# Shaping a helical minibinder against a Nocardioides sigma factor

The starting design was a helical minibinder of 74 residues that laid its first helix across a sigma-70 family RNA polymerase sigma factor from an unclassified Nocardioides. The target sequence may represent only one domain of that protein. Every structure and binding outcome described here came from a prediction model, and none was measured.

Target sequence: MVSEVDDWLVSIAPTLLAYFVRRVVSAEDAADLLGETLLQLWRRADALLDDPHDARMYAFGVARNVLRGHRRTNQRRSALAGRLRSELSSVDEVAHPADERVMDLRAALDRLKPIDQEILRLVHWDGLSLVETATVIGMREATVRSRYHRVRARLRQQLE

Starting binder sequence: MDRWIEAFRLANEWLMSAYIEGGDDEESEELIELIKELVRAIWERDRKLIRELLEEIAKRTGSPYPERIARYLR

A model of the two together, with the target as the first chain:
């Protein structure tokens, strides 16, 4: 018996995969994060299908939480590795390549606060409205709107 | 390295740039819509549509992104 849940998960999986592929370097990690997201959605699917619009925004919310957990785990591992390296070696040779390049979009985005980066990406990559973005992030719409416009203006000035 | 994924990421970077740098005028909006179609076409690996979109885009902009994207997909 093919369930309505299975059809929905199949239908949204490409969207969620694209979400991860845009945000993580490893395609393997993107696939793993998709799998985790689909499993969490499957566990809640009966409640989700009562309101399809809410189901889509919830799916983005779950994907976001899965990605944030992944990043926190990587951040903790990197911090631990740094402390262990300090204890095991007397370290200090870091070559700094000369960076004469004019700042590009990627570098400008990376300097933004994480929440501002996420707002821009949800709006422009994932096609969410400012209201939908606010729902996914758990933030007031007015706050998201204000941050979006301010950050967009700042980036425009920097890239010109 | 998966060339399709690299082209997809590059097209998304360009879409962000177009939104940030673009004006509210019709030309900016039309270019953005073409880039959105290109992102989707790359995701779906539709080579014929990608070629058609890149040709149309080349008439509207001197951006280096279309050529960089095309290189990944040769």
């Amino acid at each position: 018996m093919v369930s309505e849940v299975d059809d929905w998960l199949v239908s949204i999986a490409p969207t969620l995969l694209a979400y991860f592929v845009r945000r993580v370097v490893s395609a393997e990690d993107a696939a793993d994060l998709l799998g985790e997201t689909l499993l969490q959605l499957w566990r809640r699917a009966d409640a989700l299908l009562d309101d399809p619009h809410d189901a889509r925004m919830y799916a983005f919310g779950v994907a976001r939480n899965v990605l944030r957990g992944h990043r926190r785990t990587n951040q903790r591992r990197s911090a631990l590795a740094g402390r262990l390296r300090s204890e095991l070696s007397s370290v200090d040779e870091v070559a700094h390549p000369a960076d004469e390049r004019v700042m590009d979009l990627r570098a400008a985005l990376d300097r933004l606060k994480p929440i501002d980066q996420e707002i821009l990406r949800l709006v422009h990559w994932d096609g969410l409205s400012l209201v939908e973005t606010a729902t996914v992030i758990g933030m007031r719409e007015a706050t998201v709107r204000s941050r979006y416009h301010r950050v967009r203006a700042r980036l425009r000035q920097q890239l010109e | 390295m998966d060339r399709w994924i690299e082209a997809f990421r590059l097209a998304n970077e360009w879409l962000m740039s177009a939104y940030i740098e673009g004006g509210d005028d019709e030309e900016s909006e039309e270019l953005i819509e073409l880039i959105k179609e290109l992102v989707r076409a790359i995701w779906e690996r539709d080579r014929k549509l990608i070629r058609e979109l890149l040709e149309e885009i080349a008439k509207r902009t001197g951006s280096p992104y279309p050529e960089r994207i095309a290189r990944y997909l040769r």

Near the beginning of helix 1, the binder's Phe8 and Arg9 met the target stretch from Ala18 to Val25, with Trp43 of helix 2 alongside. In the middle, binder Asn12 and Met16 lay against target Trp125, and Glu13 formed a salt bridge with target Arg106. At the far end, binder Tyr19 and Ile20 reached target His124 and the helix carrying Arg152 and Arg156. Each new design was made from the best so far, called the current lead, and compared with it.

## Trp43 and the face of helix 1

The first design had phenylalanine in place of Trp43, whose indole ring rested on target Leu17, Ala18 and Val21. It scored below the starting design, which remained the lead. Phenylalanine kept Leu17 and Ala18 but no longer reached Val21, while binder Ile5 picked up target Ala27. The smaller ring probably covered this nonpolar patch less completely.

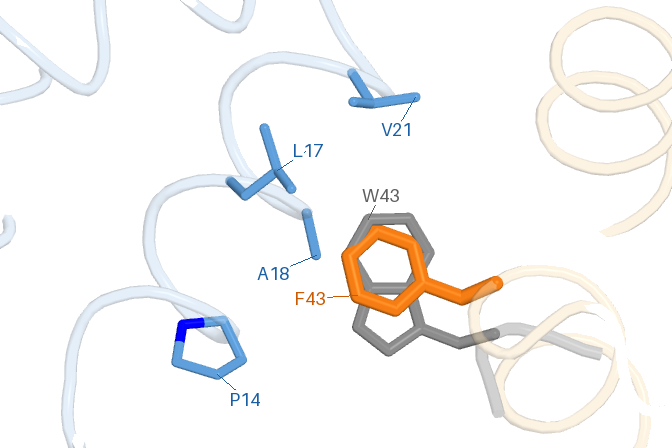
Phenylalanine in place of Trp43 near target Leu17, Ala18 and Val21, with the old side chain gray, the new one orange and target residues blue. In every panel, a dashed line is a polar contact in that particular model; the text goes by what most predictions agree on, which may be fewer bonds.

Aspartate was then tried in place of Met16, which nestled among target Leu105, Leu120, Arg121, His124 and Trp125. By the model, this design was far less likely to bind, and it could not be placed on the target with confidence. A short, charged side chain would presumably have shed its water without filling the largely hydrophobic pocket.

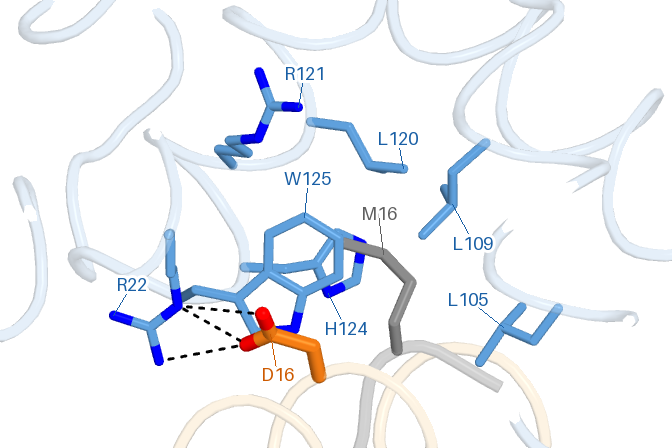
Aspartate in place of Met16, with target Leu105, Leu120, His124 and Trp125.

Next came glutamate in place of Tyr19, which leaned on target His124 and made a backbone hydrogen bond with Arg152. The substitution was predicted to be helpful, and this design became the current lead. Glu19 preserved both interactions and added a hydrogen bond to His124, and binder Met16 now also reached target Leu109. A carboxylate seemed a better partner for the histidine than an aromatic ring.

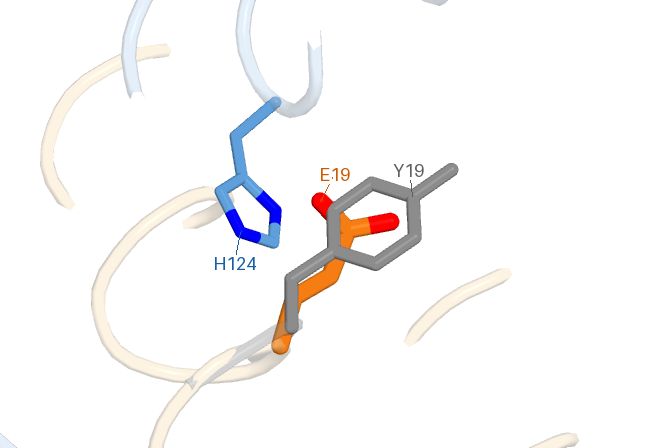
Glutamate in place of Tyr19, beside target His124.

Another design carried lysine in place of Leu10, a residue that only grazed target Val102. It scored far below the current lead. Lys10 found no lasting partner and the binder shifted, losing the Arg9 contact with target Val25, the Met16 contact with target Leu120 and the Gly22 backbone bond to target Arg156. Leucine may have helped to seat helix 1 despite touching so little.

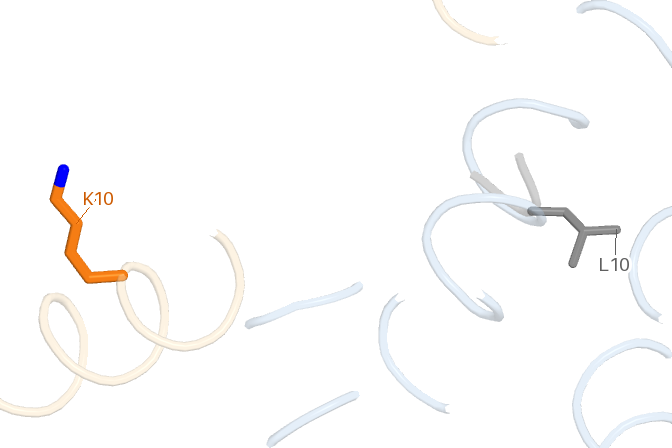
Lysine in place of Leu10, with the earlier binder laid onto the new pose and no target residue near enough to draw.

Three substitutions followed together: isoleucine in place of Arg9, lysine in place of Glu13 and methionine in place of Glu19. Arg9 had hydrogen-bonded to the target backbone at Val21, Val24 and Val25, and Glu19 to His124. Glu13, in this lead, only brushed target Val102, Leu105, Arg106 and Trp125. The design was far less likely to bind, by the model, and had no reliable placement. Lost hydrogen bonds and a positive charge near Arg106 were plausible causes, but their shares could not be separated.

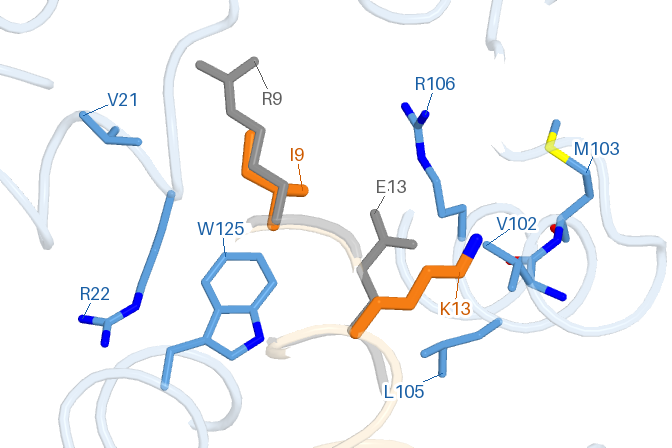
Isoleucine in place of Arg9 and lysine in place of Glu13, laid onto the earlier pose near target Val21, Arg22 and Arg106.

The next design combined leucine in place of Ile5, arginine in place of Trp43 and arginine in place of Tyr72. Ile5 had touched target Val21, Trp43 had covered target Leu17, Ala18 and Val21, and Tyr72 had no consistent partner. Together they were predicted to be very harmful. Leu5 kept Val21 and added Ala27, Arg72 stayed clear of the target, and Arg43 only skimmed target Pro14 and Ala18. Uncovering the nonpolar patch was the likeliest explanation, although that change was not tested alone.

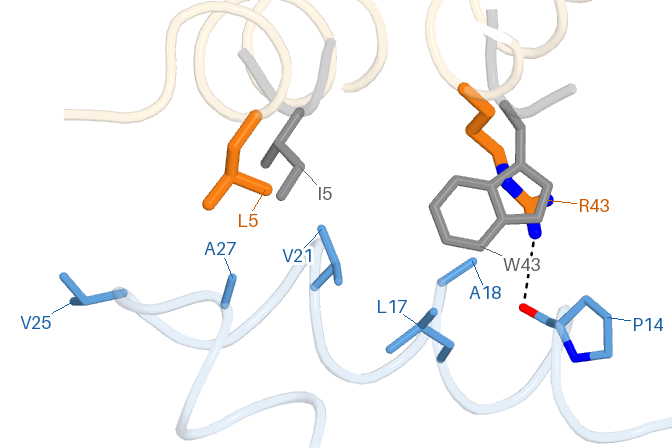
Arginine in place of Trp43 and leucine in place of Ile5, with target Leu17, Ala18, Val21 and Ala27.

Threonine was tested in place of Val39, a helix 2 residue without a persistent target contact. The model judged it harmless but no improvement, so valine stayed. Threonine made no such contact either, and its similar branched shape probably disturbed little.

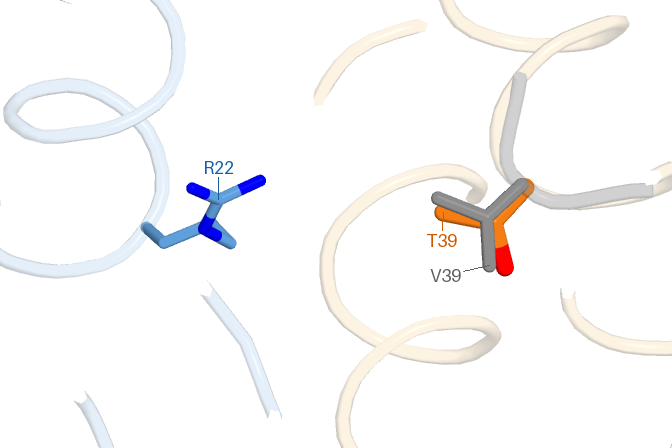
Threonine in place of Val39, with target Arg22.

## Around the target's Arg22 and His124

One design brought together glutamate in place of Asn12, serine in place of Glu13 and leucine in place of Arg68. Asn12 had hydrogen-bonded to target Arg22 and lain against Trp125. Glu13 had light contacts around target Arg106, as did Arg68 with target Asp99 and Val102. The combination scored far below the current lead. Yet Glu12 formed a salt bridge with Arg22, Leu68 settled against Val102 and binder Pro64 met target Arg101. Ser13 touched little, and Met16 lost target Arg121. These mixed changes did not explain so large a drop.

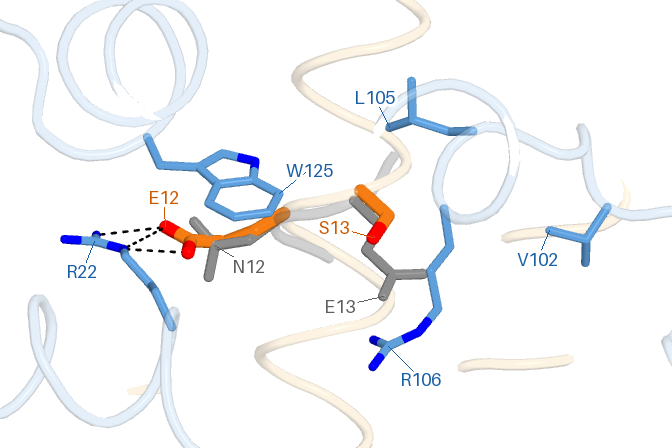
Glutamate in place of Asn12 and serine in place of Glu13, near target Arg22, Arg106 and Trp125.

Tyrosine then returned in place of Glu19, the hydrogen-bonding partner of target His124, along with isoleucine in place of Leu53 and valine in place of Pro66, both outside the interface. By the model, this design was less likely to bind. Tyr19 still lay against His124 but lacked the hydrogen bond, and the other two remained off the target. This agreed with the earlier preference for glutamate, though effects on the binder's fold could have contributed.

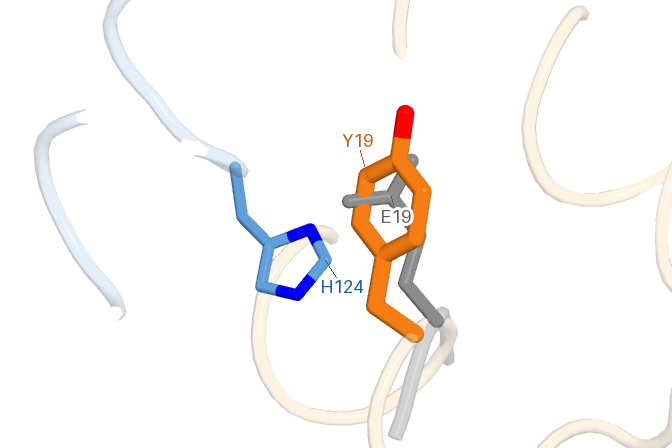
Tyrosine in place of Glu19, beside target His124.

Aspartate was introduced in place of Leu15, which made only glancing contact with target His124. The substitution was predicted to be severely harmful, and no dependable complex emerged. Leu15 adjoined the pocket-filling Met16, so a charge here may have been poorly solvated or may have unsettled helix 1.

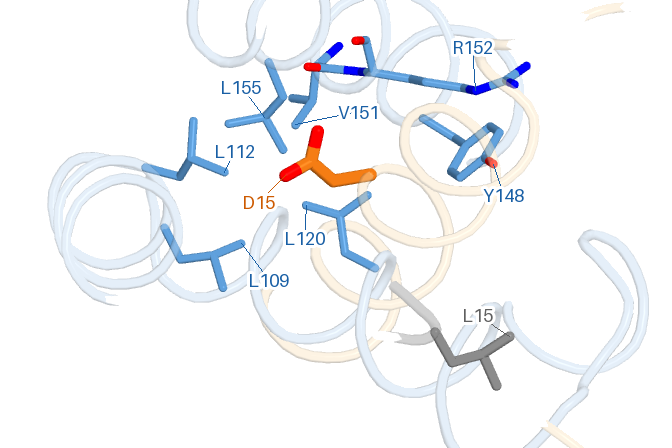
Aspartate in place of Leu15, laid onto the earlier pose near target Leu120, Tyr148, Arg152 and Leu155.

## Along the length of helix 1

Just ahead of the helix, phenylalanine went in place of Met1, which lightly touched target Val25. The design scored below the current lead. Phe1 found target Ala27, but the distant backbone bond between binder Ile20 and target Arg156 disappeared. The added bulk may have nudged the whole helix.

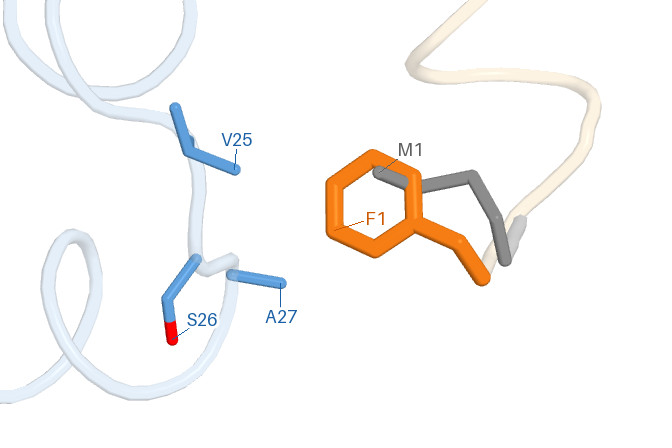
Phenylalanine in place of Met1, near target Val25, Ser26 and Ala27.

Glutamine was tried in place of Glu13, still only loosely touching target Val102, Leu105, Arg106 and Trp125. The design scored about level with the current lead, which was retained. Gln13 brushed the same residues, suggesting that the negative charge contributed little in this setting.

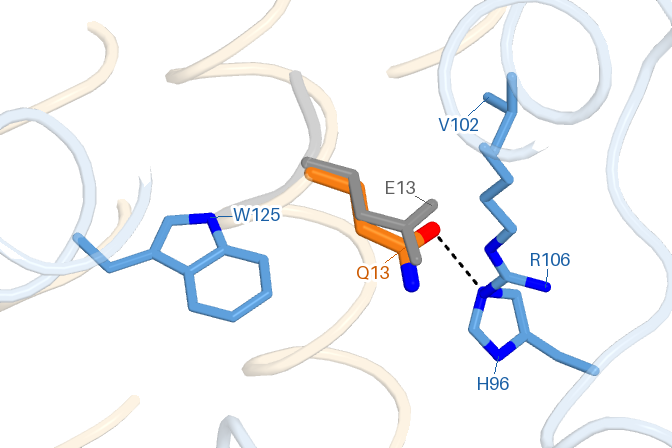
Glutamine in place of Glu13, with target Val102, Arg106 and Trp125.

A further design had valine in place of Ile20, asparagine in place of Arg68 and serine in place of Tyr72. Ile20 had pressed against target Leu155 and Arg156, whereas Arg68 merely skirted target Asp99 and Val102, and Tyr72 had no regular partner. The model found this design far less likely to bind and offered no trustworthy pose. Shortening Ile20 could have left a gap, but the two helix 4 substitutions may have mattered as well.

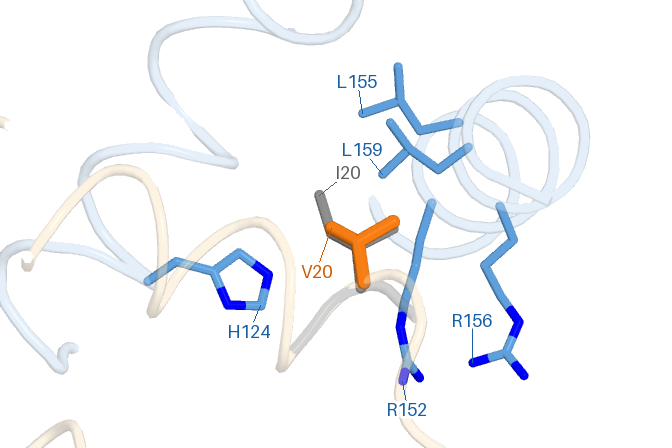
Valine in place of Ile20, laid onto the earlier pose near target Leu155, Arg156 and Leu159.

Serine was next put in place of Asn12, which sat between target Arg22 and Trp125 and hydrogen-bonded to both, to Trp125 through the backbone. This design scored above the current lead and replaced it. Ser12 made the same interactions, so the contacts did not explain the gain. A smaller polar side chain may simply have fitted more easily.

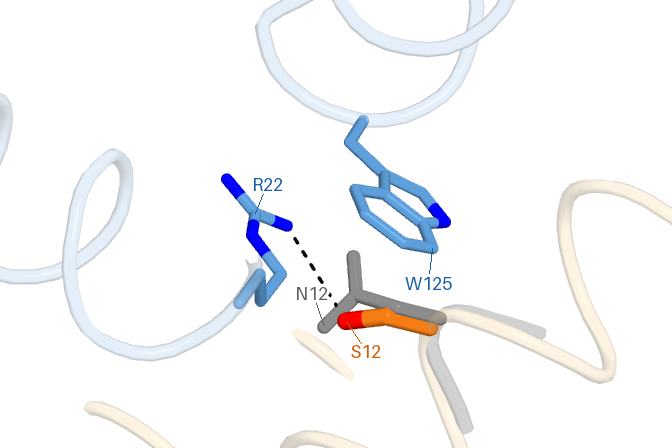
Serine in place of Asn12, with target Arg22 and Trp125.

## The edges of the interface

The following design joined leucine in place of Ser17, methionine in place of Glu21 and aspartate in place of Gly62. Ser17 had scarcely reached target Leu105, Glu21 had touched target Leu159 and made a backbone bond to Arg156, and Gly62 lay in a loop off the interface. By the model, the design was more likely to bind, and all three substitutions passed into the current lead.

Binder Leu17 now met target Arg101, and Met21 kept the backbone bond while stretching along target Arg156, Leu159 and Glu160. Asp62 had no stable partner. Binder Glu13 also closed on target Val102, and Tyr65 gained hydrogen bonds to the target backbone at Asp99 and Arg101. Broader nonpolar contact was a reasonable explanation, since even charged target residues offer hydrocarbon stems, but no single substitution could be credited.

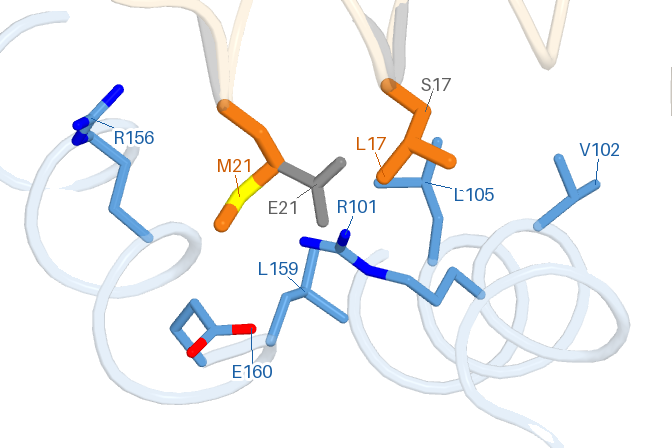
Methionine in place of Glu21 and leucine in place of Ser17, with target Arg101, Arg156, Leu159 and Glu160.

Phenylalanine was again tested in place of Trp43, which now hydrogen-bonded to the backbone of target Pro14 besides covering target Leu17, Ala18 and Val21. This time it was predicted to be harmless, though without benefit, and tryptophan stayed. Phe43 touched Pro14 and the target's Leu17 and Ala18, but gave up the hydrogen bond and Val21. Binder Arg68 also lost a salt bridge with target Asp99. The broader interface may have made the smaller ring easier to tolerate.

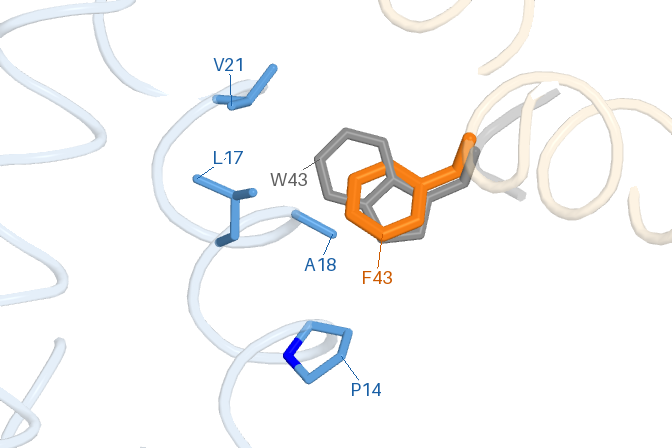
Phenylalanine in place of Trp43, with target Pro14, Leu17, Ala18 and Val21.

Methionine was then tried in place of Glu13, which in this lead rested on target Val102 and formed a salt bridge with Arg106. The two designs scored about equally, and glutamate was kept. Met13 spread across target Val102, Leu105, Arg106, Leu109 and Trp125. However, its salt bridge was gone, as were the links from binder Ile5, Tyr65 and Arg68 to target Val21, Arg101 and Asp99, respectively. Gains and losses apparently balanced.

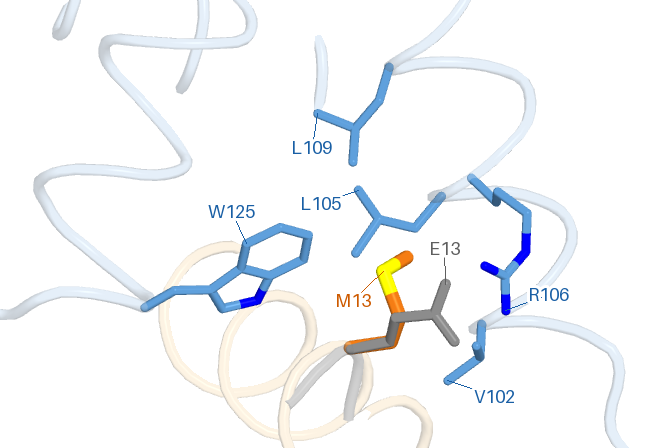
Methionine in place of Glu13, among target Val102, Leu105, Arg106, Leu109 and Trp125.

Another combination had tyrosine in place of Met21, serine in place of Pro64 and tyrosine in place of Arg68. Met21 had lain along target Arg156, Leu159 and Glu160, while Pro64 grazed target Asp99 and Arg68 formed a salt bridge with it. The set was predicted to be harmful and was not kept.

Tyr21 hydrogen-bonded to the backbone of target Leu155 but left Glu160, and Ser64 lost touch with the target. Binder Tyr68 and Tyr65 met target Pro97, and Tyr72 met target Ala95. Meanwhile, both the salt bridge and the Tyr65 hydrogen bond to Asp99 vanished, along with the Glu13 contact with target Arg106 and the Trp43 bond to target Pro14. The new contacts seemingly did not repay these losses.

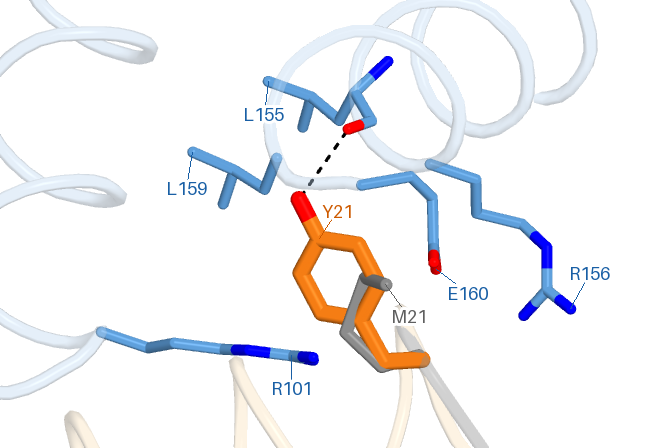
Tyrosine in place of Met21, near target Leu155, Arg156, Leu159 and Glu160.

## The interface as a whole

The best design carried Ser12, Leu17, Glu19, Met21 and Asp62. It scored far above the starting design, and its interface was predicted with confidence.

Final binder sequence: MDRWIEAFRLASEWLMLAEIMGGDDEESEELIELIKELVRAIWERDRKLIRELLEEIAKRTDSPYPERIARYLR

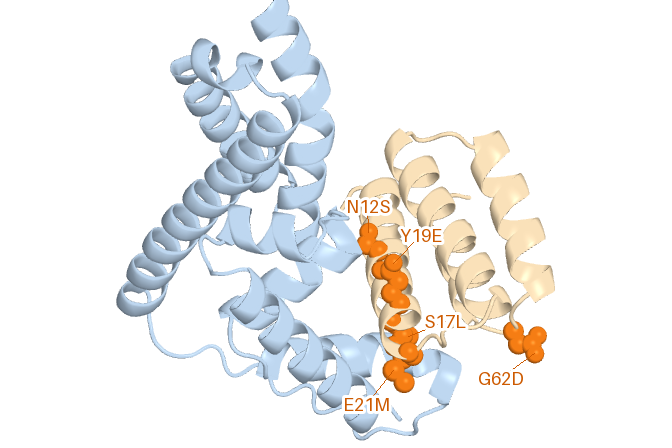
The final complex, with the target pale blue, the binder pale orange and the side chains that differ from the start as orange spheres.

The predictions favored a binder centered on helix 1, with a long nonpolar side chain, Met16, in the pocket lined by target Leu105, Leu109, Leu120 and Trp125. Nearby, they preferred a small polar serine at position 12, between target Arg22 and Trp125, and glutamate at position 19 for target His124. Position 13 accepted glutamate, glutamine or methionine.

At one end, target Ala18 and Val21 were covered by binder Phe8 and an aromatic residue at 43, most dependably tryptophan, while Arg9 bonded to the target backbone. At the other, Ile20 and Met21 supplied nonpolar contact around target Arg156. Binder Leu17, Tyr65 and Arg68 extended the interface to target Asp99, Arg101 and Val102. Of these positions, Phe8 and Tyr65 were never varied, and 9, 17, 20, 21 and 68 changed only in combinations.

Above all, the predictions argued against charged replacements for the binder's Leu10, Leu15 and Met16, even though the two leucines hardly touched the target. They also disfavored phenylalanine at position 1 and, less directly, arginine at 43. A new contact was no guarantee of better predicted binding, particularly when established contacts were lost elsewhere.